# Fitting a nanobody to a histidine phosphatase family protein

The target is a histidine phosphatase family protein from Bacillota, possibly a single domain of it.

Target sequence: MKIYLIRHGETDWNRQGRFQGREDIALNENGLLQAKRCAAALSNDRFEAVITSPLVRARRTGEIIAEHLGINKLIVEEGITERDFSKVSGLTPFEREAFYASGEKDDKEPWEKLCDRMLESMYKYAKQFSKEDIIMVSHGASINSVLSVISSGKTGTGKIILKNTCINIIHFEHGKFRLGEYNLTSEEYIALKQGMNIG

Starting nanobody (VHH): QLQLVESGGGLVQAGGSLRLSCTASGSANFLGWFRQGPGKEREFVASINEDGSYIYYVDSVKGRFTISRDNAKNTLYLQMNSLKSEDTAVYYCAAAGADVPGGYLHWGKGTRVTVSS

Structure prediction before any mutation:
């Protein structure tokens, strides 16, 4: 089975470069359109469920996808929530530079804890839906942590910037995750599916 | 690697005006200005996103400084009006690395602004 791990659509804080963390920022107009385009790109695939983070930007992205694909099973999972950025939540890249230059330490969620809860959640649903593909809608830092662990550090945290509504294909085989294609736009996913048209 | 070159610094009397420029070797999503006064830490001044829809200023410069950008020229500007002696600093252009993972800043070498009383 496969997990399609998808980053939520655009918010105004994405356009501002602000870390969002646990702040419950809604999708902007472009983010809604991105979610609809992502849903259309997935329309020729079958999925048993959509699992989302509780944060509205992820939940709304997942709802749009589920509605378009006719998926009735929508599950909210706290374990795939964004990294808690604590004192640096809401800060732009320039404001974060000033924060760290002052020597002040943030209280952000430890990276290992983020990895553990993301993978625990993914294992739970991979086992529950062992014969079907599923969609999981999460966030930039959370998805990158998974990519880092599964790729043994070849990609992910500190190495790539994930696109809004990007698709990351994760295979679950023999009790283990394996990274497939990742950070795909909706257009790139459609092109990949056309090249993967083999019986 | 993204390179940033500032220009337009100089000596100006209090109450005067100066326009700083920063030419980038490529595009960046977020551009900004920092400054470092004598014996002080580097501080944020202003920033602008790619299409100019989000602009931020430190409180001490609001209403006096205007940040803008010209994407066709990969150039960032800072119009500084009603200058005060406390605006004396080396001004640095910075870019958030749209093309570099991890989002760390790229810095210019700075341009000196001296405001005489």

Numbering runs sequentially along each chain and follows no antibody scheme. Every structure and outcome here is a computational prediction, untested by experiment.

The starting site spans two target patches. One is polar, around R15 and Q16, and meets binder N49, D51, S53, Y54 and Y56. The other is a helical stretch carrying P93, F94 and E97, and meets binder F34, F44, S47, A96, L105 and W107. Binder F30 touches both. Each trial edits the best design so far, called the parent sequence, and is compared with it.

## Trial 1

Binder Y54 rests against target R15 and Q16, and binder L105 against target F94 and E97. What does Y54Q+L105M do?

Prediction: The pair is harmful, and the parent sequence stays. No reliable binding arrangement emerges. Flexible chains may fit less well than a ring and a branched leucine, but neither edit is tested alone.

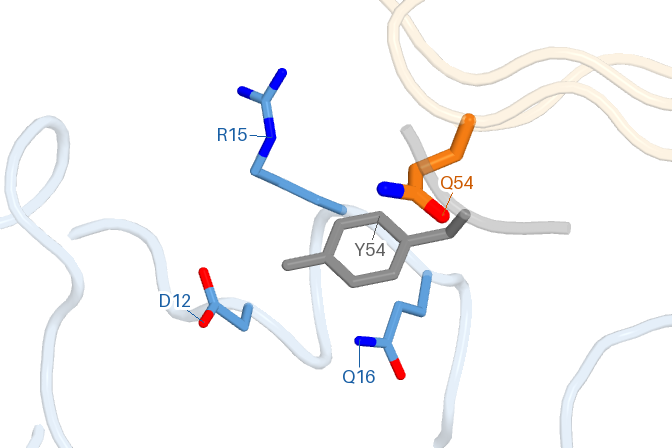
Y54Q beside target D12, R15 and Q16, with the old side chain gray, the new one orange and target residues blue. Throughout, dashed lines are the polar contacts of just the one model drawn; the text follows the consensus of the predictions, so the two can differ.

## Trial 2

Binder N49, in the CDR2 loop, hydrogen-bonds to the backbone of target R15, while G97 in the binder's CDR3 grazes target I161. How does N49H+G97L fare?

Prediction: The calculation disfavors it and cannot place the binder with confidence. Histidine may miss the backbone bond, or leucine may crowd the loop.

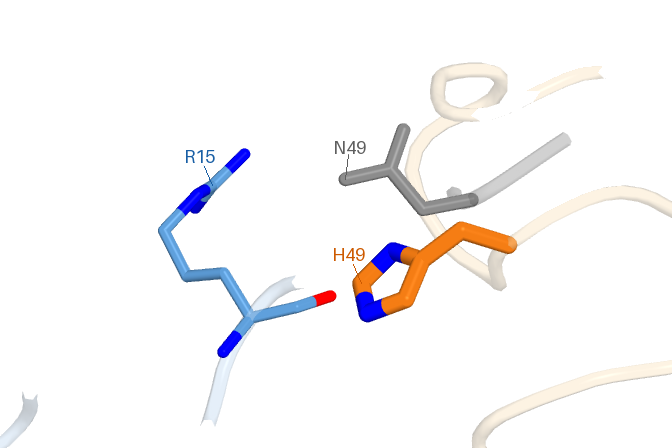
N49H beside target R15.

## Trial 3

Binder N49 and Y54 both contact the positively charged target R15. What follows from N49Y+Y54E, which puts a ring at one position and an acid at the other?

Prediction: This pair is strongly disfavored, and its contacts are uncertain. Any attraction to arginine apparently fails to make up for replacing the asparagine and tyrosine.

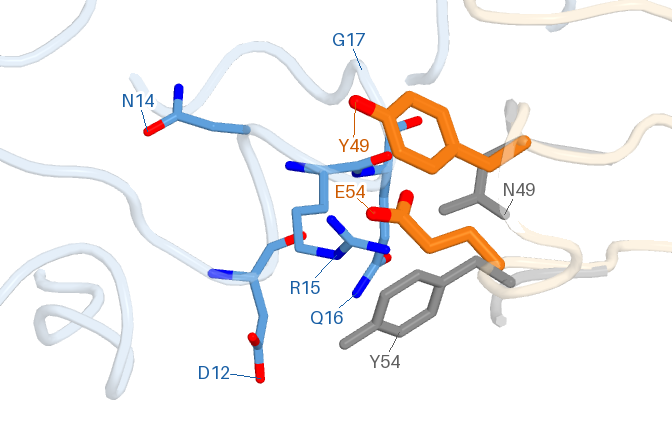
N49Y+Y54E overlaid on the earlier pose, near target N14, R15 and Q16.

## Trial 4

Binder L31, at the end of CDR1, makes only glancing contact with target F94. Does shortening it with L31V matter?

Prediction: The edit is harmless but brings no gain, so it is not kept. Valine brushes F94 just as lightly, suggesting that little rests on this contact.

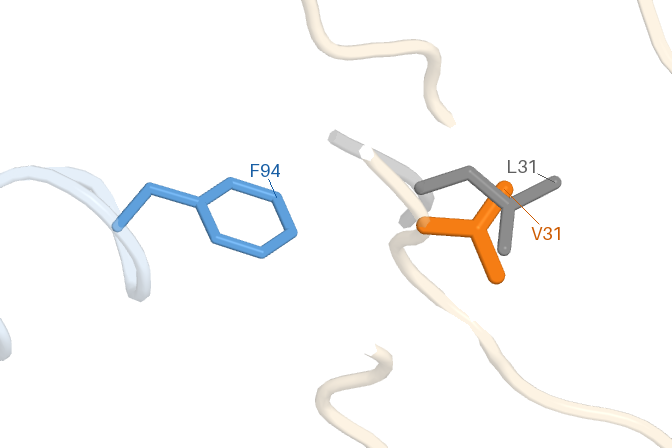
L31V beside target F94.

## Trial 5

Neither E50 in the binder's CDR2 nor P101 in its CDR3 touches the target consistently. What comes of E50W+P101S?

Prediction: The calculation strongly favors the pair, and both edits enter the parent sequence. The binder shifts, and W50 lies against target R15, while S101 finds no lasting partner. An indole ring suits arginine's flat, charged end, and removing proline may free the loop. Either or both could account for the gain.

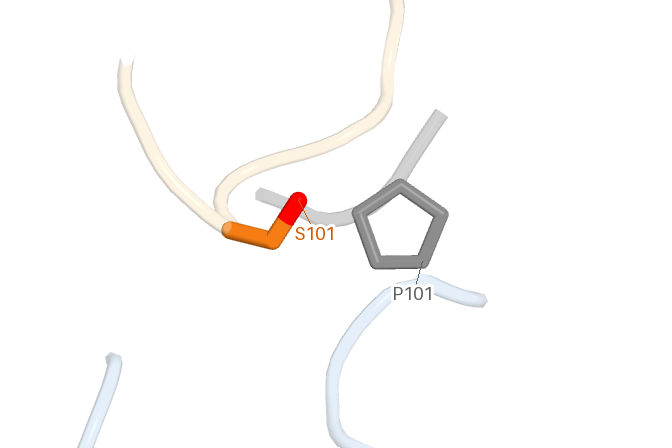
P101S, with the old binder overlaid on the new pose and no target residue near enough to draw.

## Trial 6

Binder L31 still sits at the fringe of target F94. What about the longer, unbranched side chain of L31M?

Prediction: This edit is helpful and is carried forward. Methionine also only grazes F94, so the contacts do not explain the improvement.

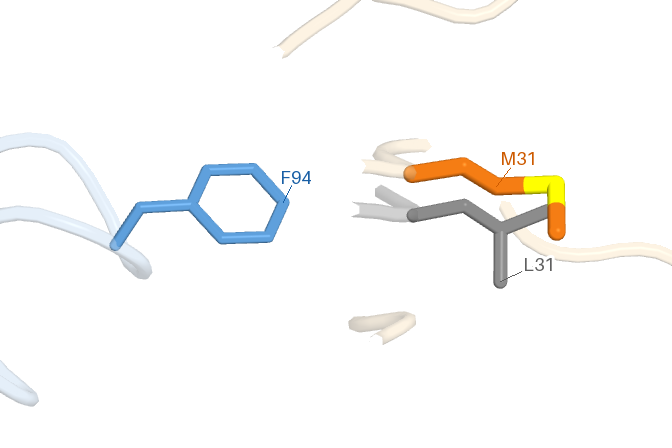
L31M beside target F94.

## Trial 7

Binder Y54 lies along target R15 and Q16, and binder D99 brushes target I161. How does Y54H+D99F compare?

Prediction: It is very harmful, leaving no dependable placement. The smaller histidine may cover the polar patch poorly, or phenylalanine may disturb CDR3.

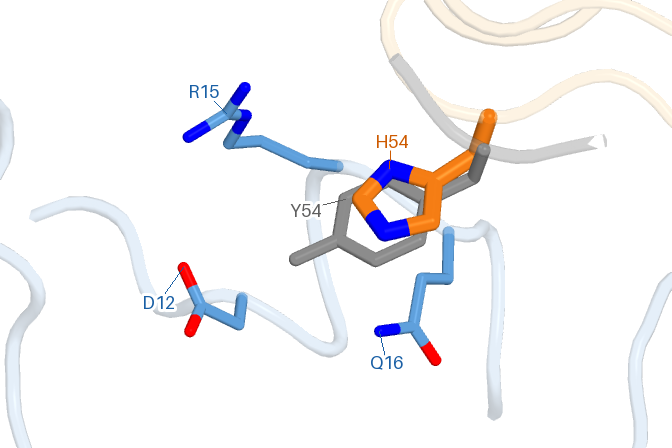
Y54H beside target D12, R15 and Q16.

## Trial 8

Binder F30 touches target R15, Q16, G17, P93 and F94, and binder L105 now covers target P93, F94 and E97. What happens with F30I+L105D?

Prediction: The pair is strongly disfavored. The binder moves, I30 keeps only Q16 and G17, and D105 skims target G158. Binder F34 and S47 leave target F94, and binder W50 leaves target R15. New contacts, including a hydrogen bond from binder N29 to the target N14 backbone, do not compensate. Aspartate probably suits neither the hydrophobic patch nor the acidic E97, and isoleucine may be too small to span both patches.

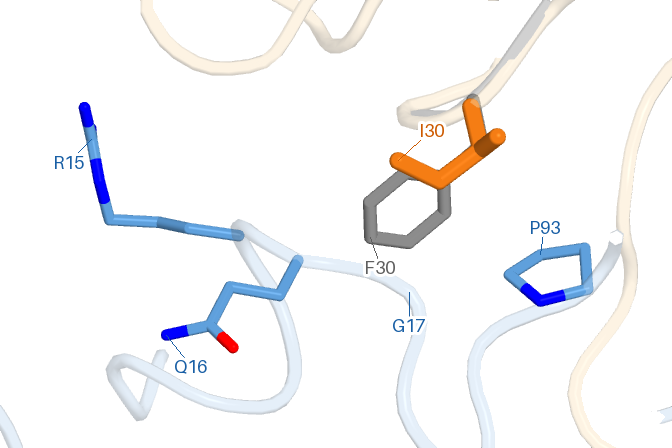
F30I near target R15, Q16, G17 and P93, with the old binder overlaid on the new pose.

## Trial 9

Binder A98 lightly touches target I161, while binder L105 sits on target P93, F94 and E97. What does the added bulk of A98M+L105W do?

Prediction: The change is very harmful. In a shifted pose, M98 reaches target F19 and W105 hydrogen-bonds to E97, but binder F30, F34 and S47 all lose target F94. Uncovering that ring likely costs more than the new contacts return.

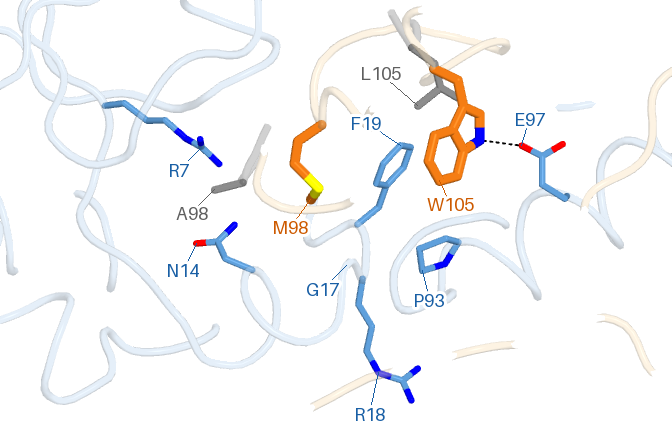
A98M+L105W near target F19, P93 and E97, with the old binder overlaid on the new pose.

## Trial 10

Binder G97 and V100, both in CDR3, have no stable target partners in the parent sequence. What is the effect of the more polar G97N+V100D?

Prediction: The calculation favors the pair, and both edits are kept. N97 only grazes target I161. D100 forms a salt bridge with target R7, nestles against F19 and F85, and hydrogen-bonds to the side chain and backbone of Q20, while its own backbone bonds to that of A141. Binder S101 now touches target G140 and hydrogen-bonds with N144 and L162.

A carboxylate suits this combination of arginine and hydrogen-bond donors, apparently enough to offset the like charge of nearby target E82. The contacts point to D100, though this trial cannot separate the two edits.

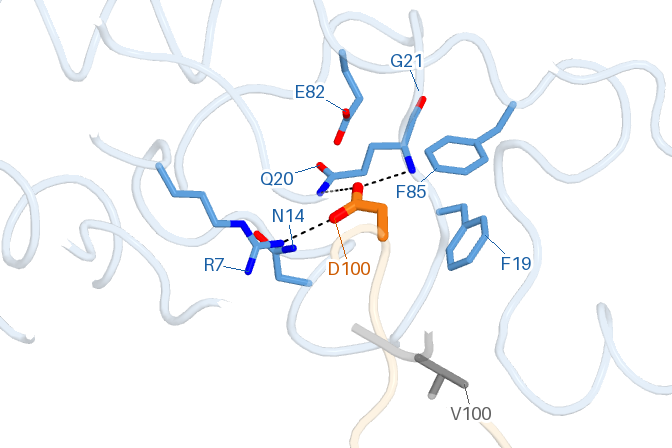
V100D among target R7, F19, Q20, E82 and F85, with the old binder overlaid on the new pose.

## Trial 11

Binder D100 has polar target partners, R7 and Q20, and aromatic ones, F19 and F85. How does this pocket receive D100W?

Prediction: The edit is harmful, so D100 stays. Tryptophan contacts target F19, F85, G140 and A141 and bonds to the G140 backbone. However, the links to R7 and Q20 vanish, as do the contacts binder S101 had gained. The polar network seems worth more here than aromatic bulk.

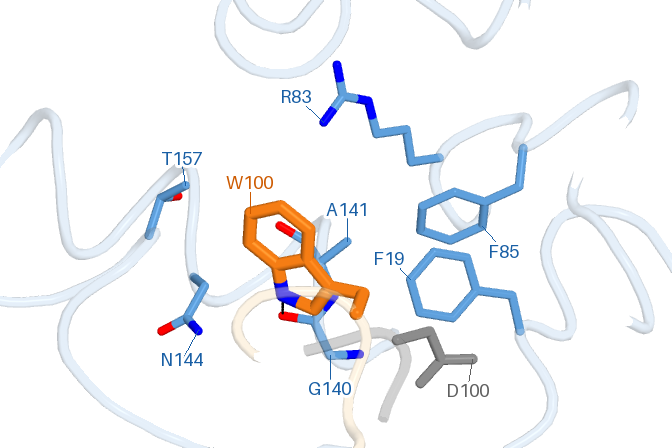
D100W among target F19, F85, G140 and A141.

## Trial 12

Binder F30 touches target R15, Q16, G17 and F94, and binder D99 now forms a salt bridge with target R7. Where does F30Y+D99Y lead?

Prediction: The calculation strongly disfavors it. Y30 gains a hydrogen bond to the target N14 backbone, and Y99 trades the salt bridge for contact with target I161. Binder D100 also loses target F19 and Q20, which suggests that a ring next door disrupts its fit, although F30Y may contribute.

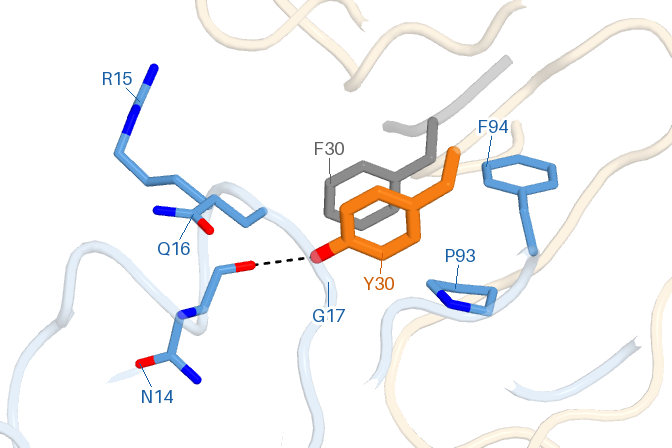
F30Y beside target N14, Q16, G17, P93 and F94.

## Trial 13

Binder G32 just reaches target F94, and binder L105 leans on target P93, F94 and the acidic E97. What does G32Q+L105R bring?

Prediction: The pair is very harmful. R105 forms a salt bridge with E97 and Q32 brushes P93, but the binder shifts and its F30, F34 and S47 come away from target F94. As in trial 9, a polar link to E97 appears a poor exchange for that packing.

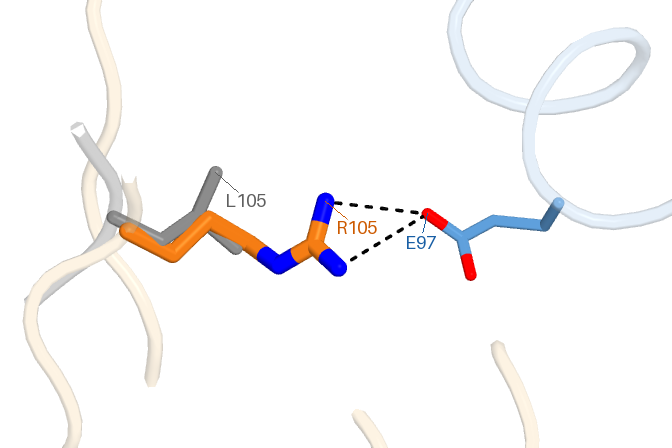
L105R beside target E97, with the old binder overlaid on the new pose.

## Trial 14

Binder G32 lies at the edge of target F94, and binder W50 rests on target R15. How does G32R+W50Y turn out?

Prediction: It is strongly disfavored, with no trustworthy pose to inspect. There may be little room for a long side chain at position 32, consistent with trial 13, but the smaller ring at 50 could also matter.

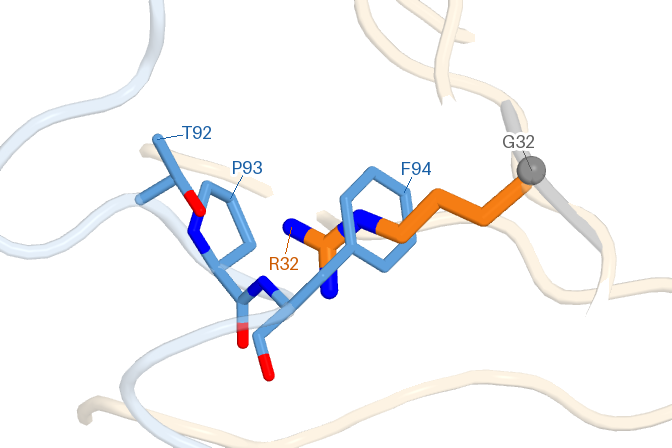
G32R overlaid on the earlier pose, near target T92, P93 and F94.

## Trial 15

Binder Y54 covers target R15 and Q16, while binder D99 pairs with target R7. What results from Y54H+D99Y?

Prediction: The combination is very harmful, and the binder's position is uncertain. Reduced packing and loss of the charge are both plausible causes, since every trial that edits either position is disfavored, always with a second edit present.

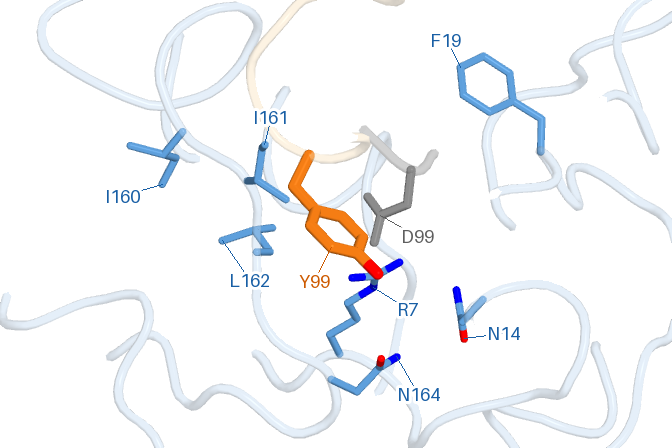
D99Y overlaid on the earlier pose, near target R7, F19 and I161.

## Trial 16

Binder M31 makes light contact with target F94. What happens when M31L restores the original leucine?

Prediction: The reversal is harmless, with no clear gain, so M31 stays. Leucine grazes the same ring, and binder A94 gains contact with target F94. The advantage of methionine in trial 6 may depend on the surrounding sequence.

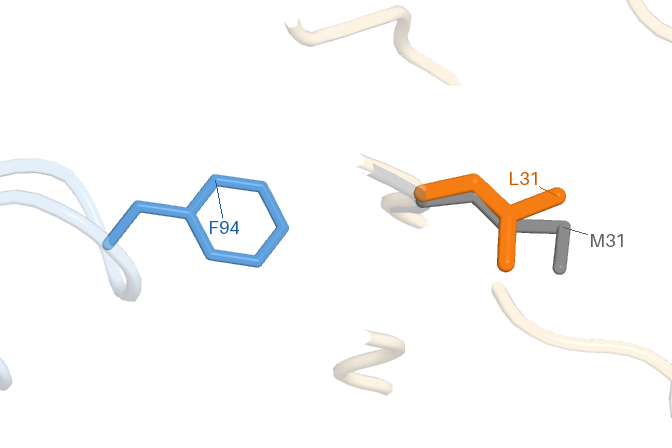
M31L beside target F94.

## What does this target want from a binder?

The best design carries L31M+E50W+G97N+V100D+P101S. The calculation strongly favors it over the start and models its interface with confidence.

Final sequence: QLQLVESGGGLVQAGGSLRLSCTASGSANFMGWFRQGPGKEREFVASINWDGSYIYYVDSVKGRFTISRDNAKNTLYLQMNSLKSEDTAVYYCAAANADDSGGYLHWGKGTRVTVSS

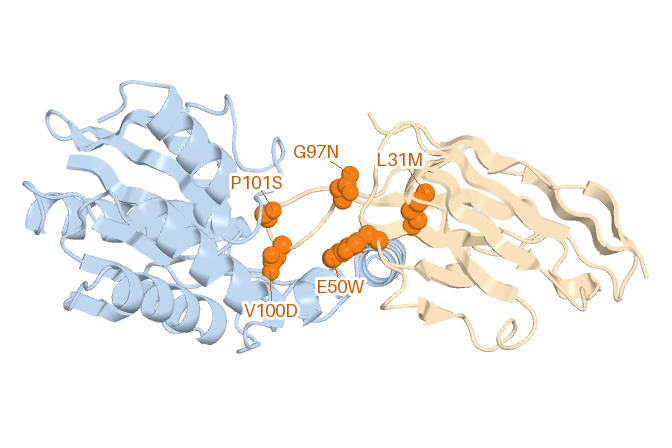
The whole final complex, with the target pale blue, the binder pale orange and side chains that differ from the start as orange spheres.

Around target P93 and F94, the predictions favor a largely hydrophobic cover: binder F30, F34 and F44, with small residues at 32 and 47 and leucine at 105. At target R15 and Q16, they favor the binder's aromatic W50 and Y54, alongside hydrogen bonds from N49, S53 and Y56 and a salt bridge from D51. Near target R7 and Q20, they favor short acidic side chains in CDR3, with D100 the most directly supported, flanked by D99 and a small, hydrogen-bonding S101.

The calculation disfavors variants that put rings in place of those aspartates, enlarge binder G32, or replace binder F30, N49, Y54 or L105, although most of that evidence comes from paired edits. Above all, it disfavors gaining a new contact at the price of uncovering target F94 or breaking the polar network around target R7.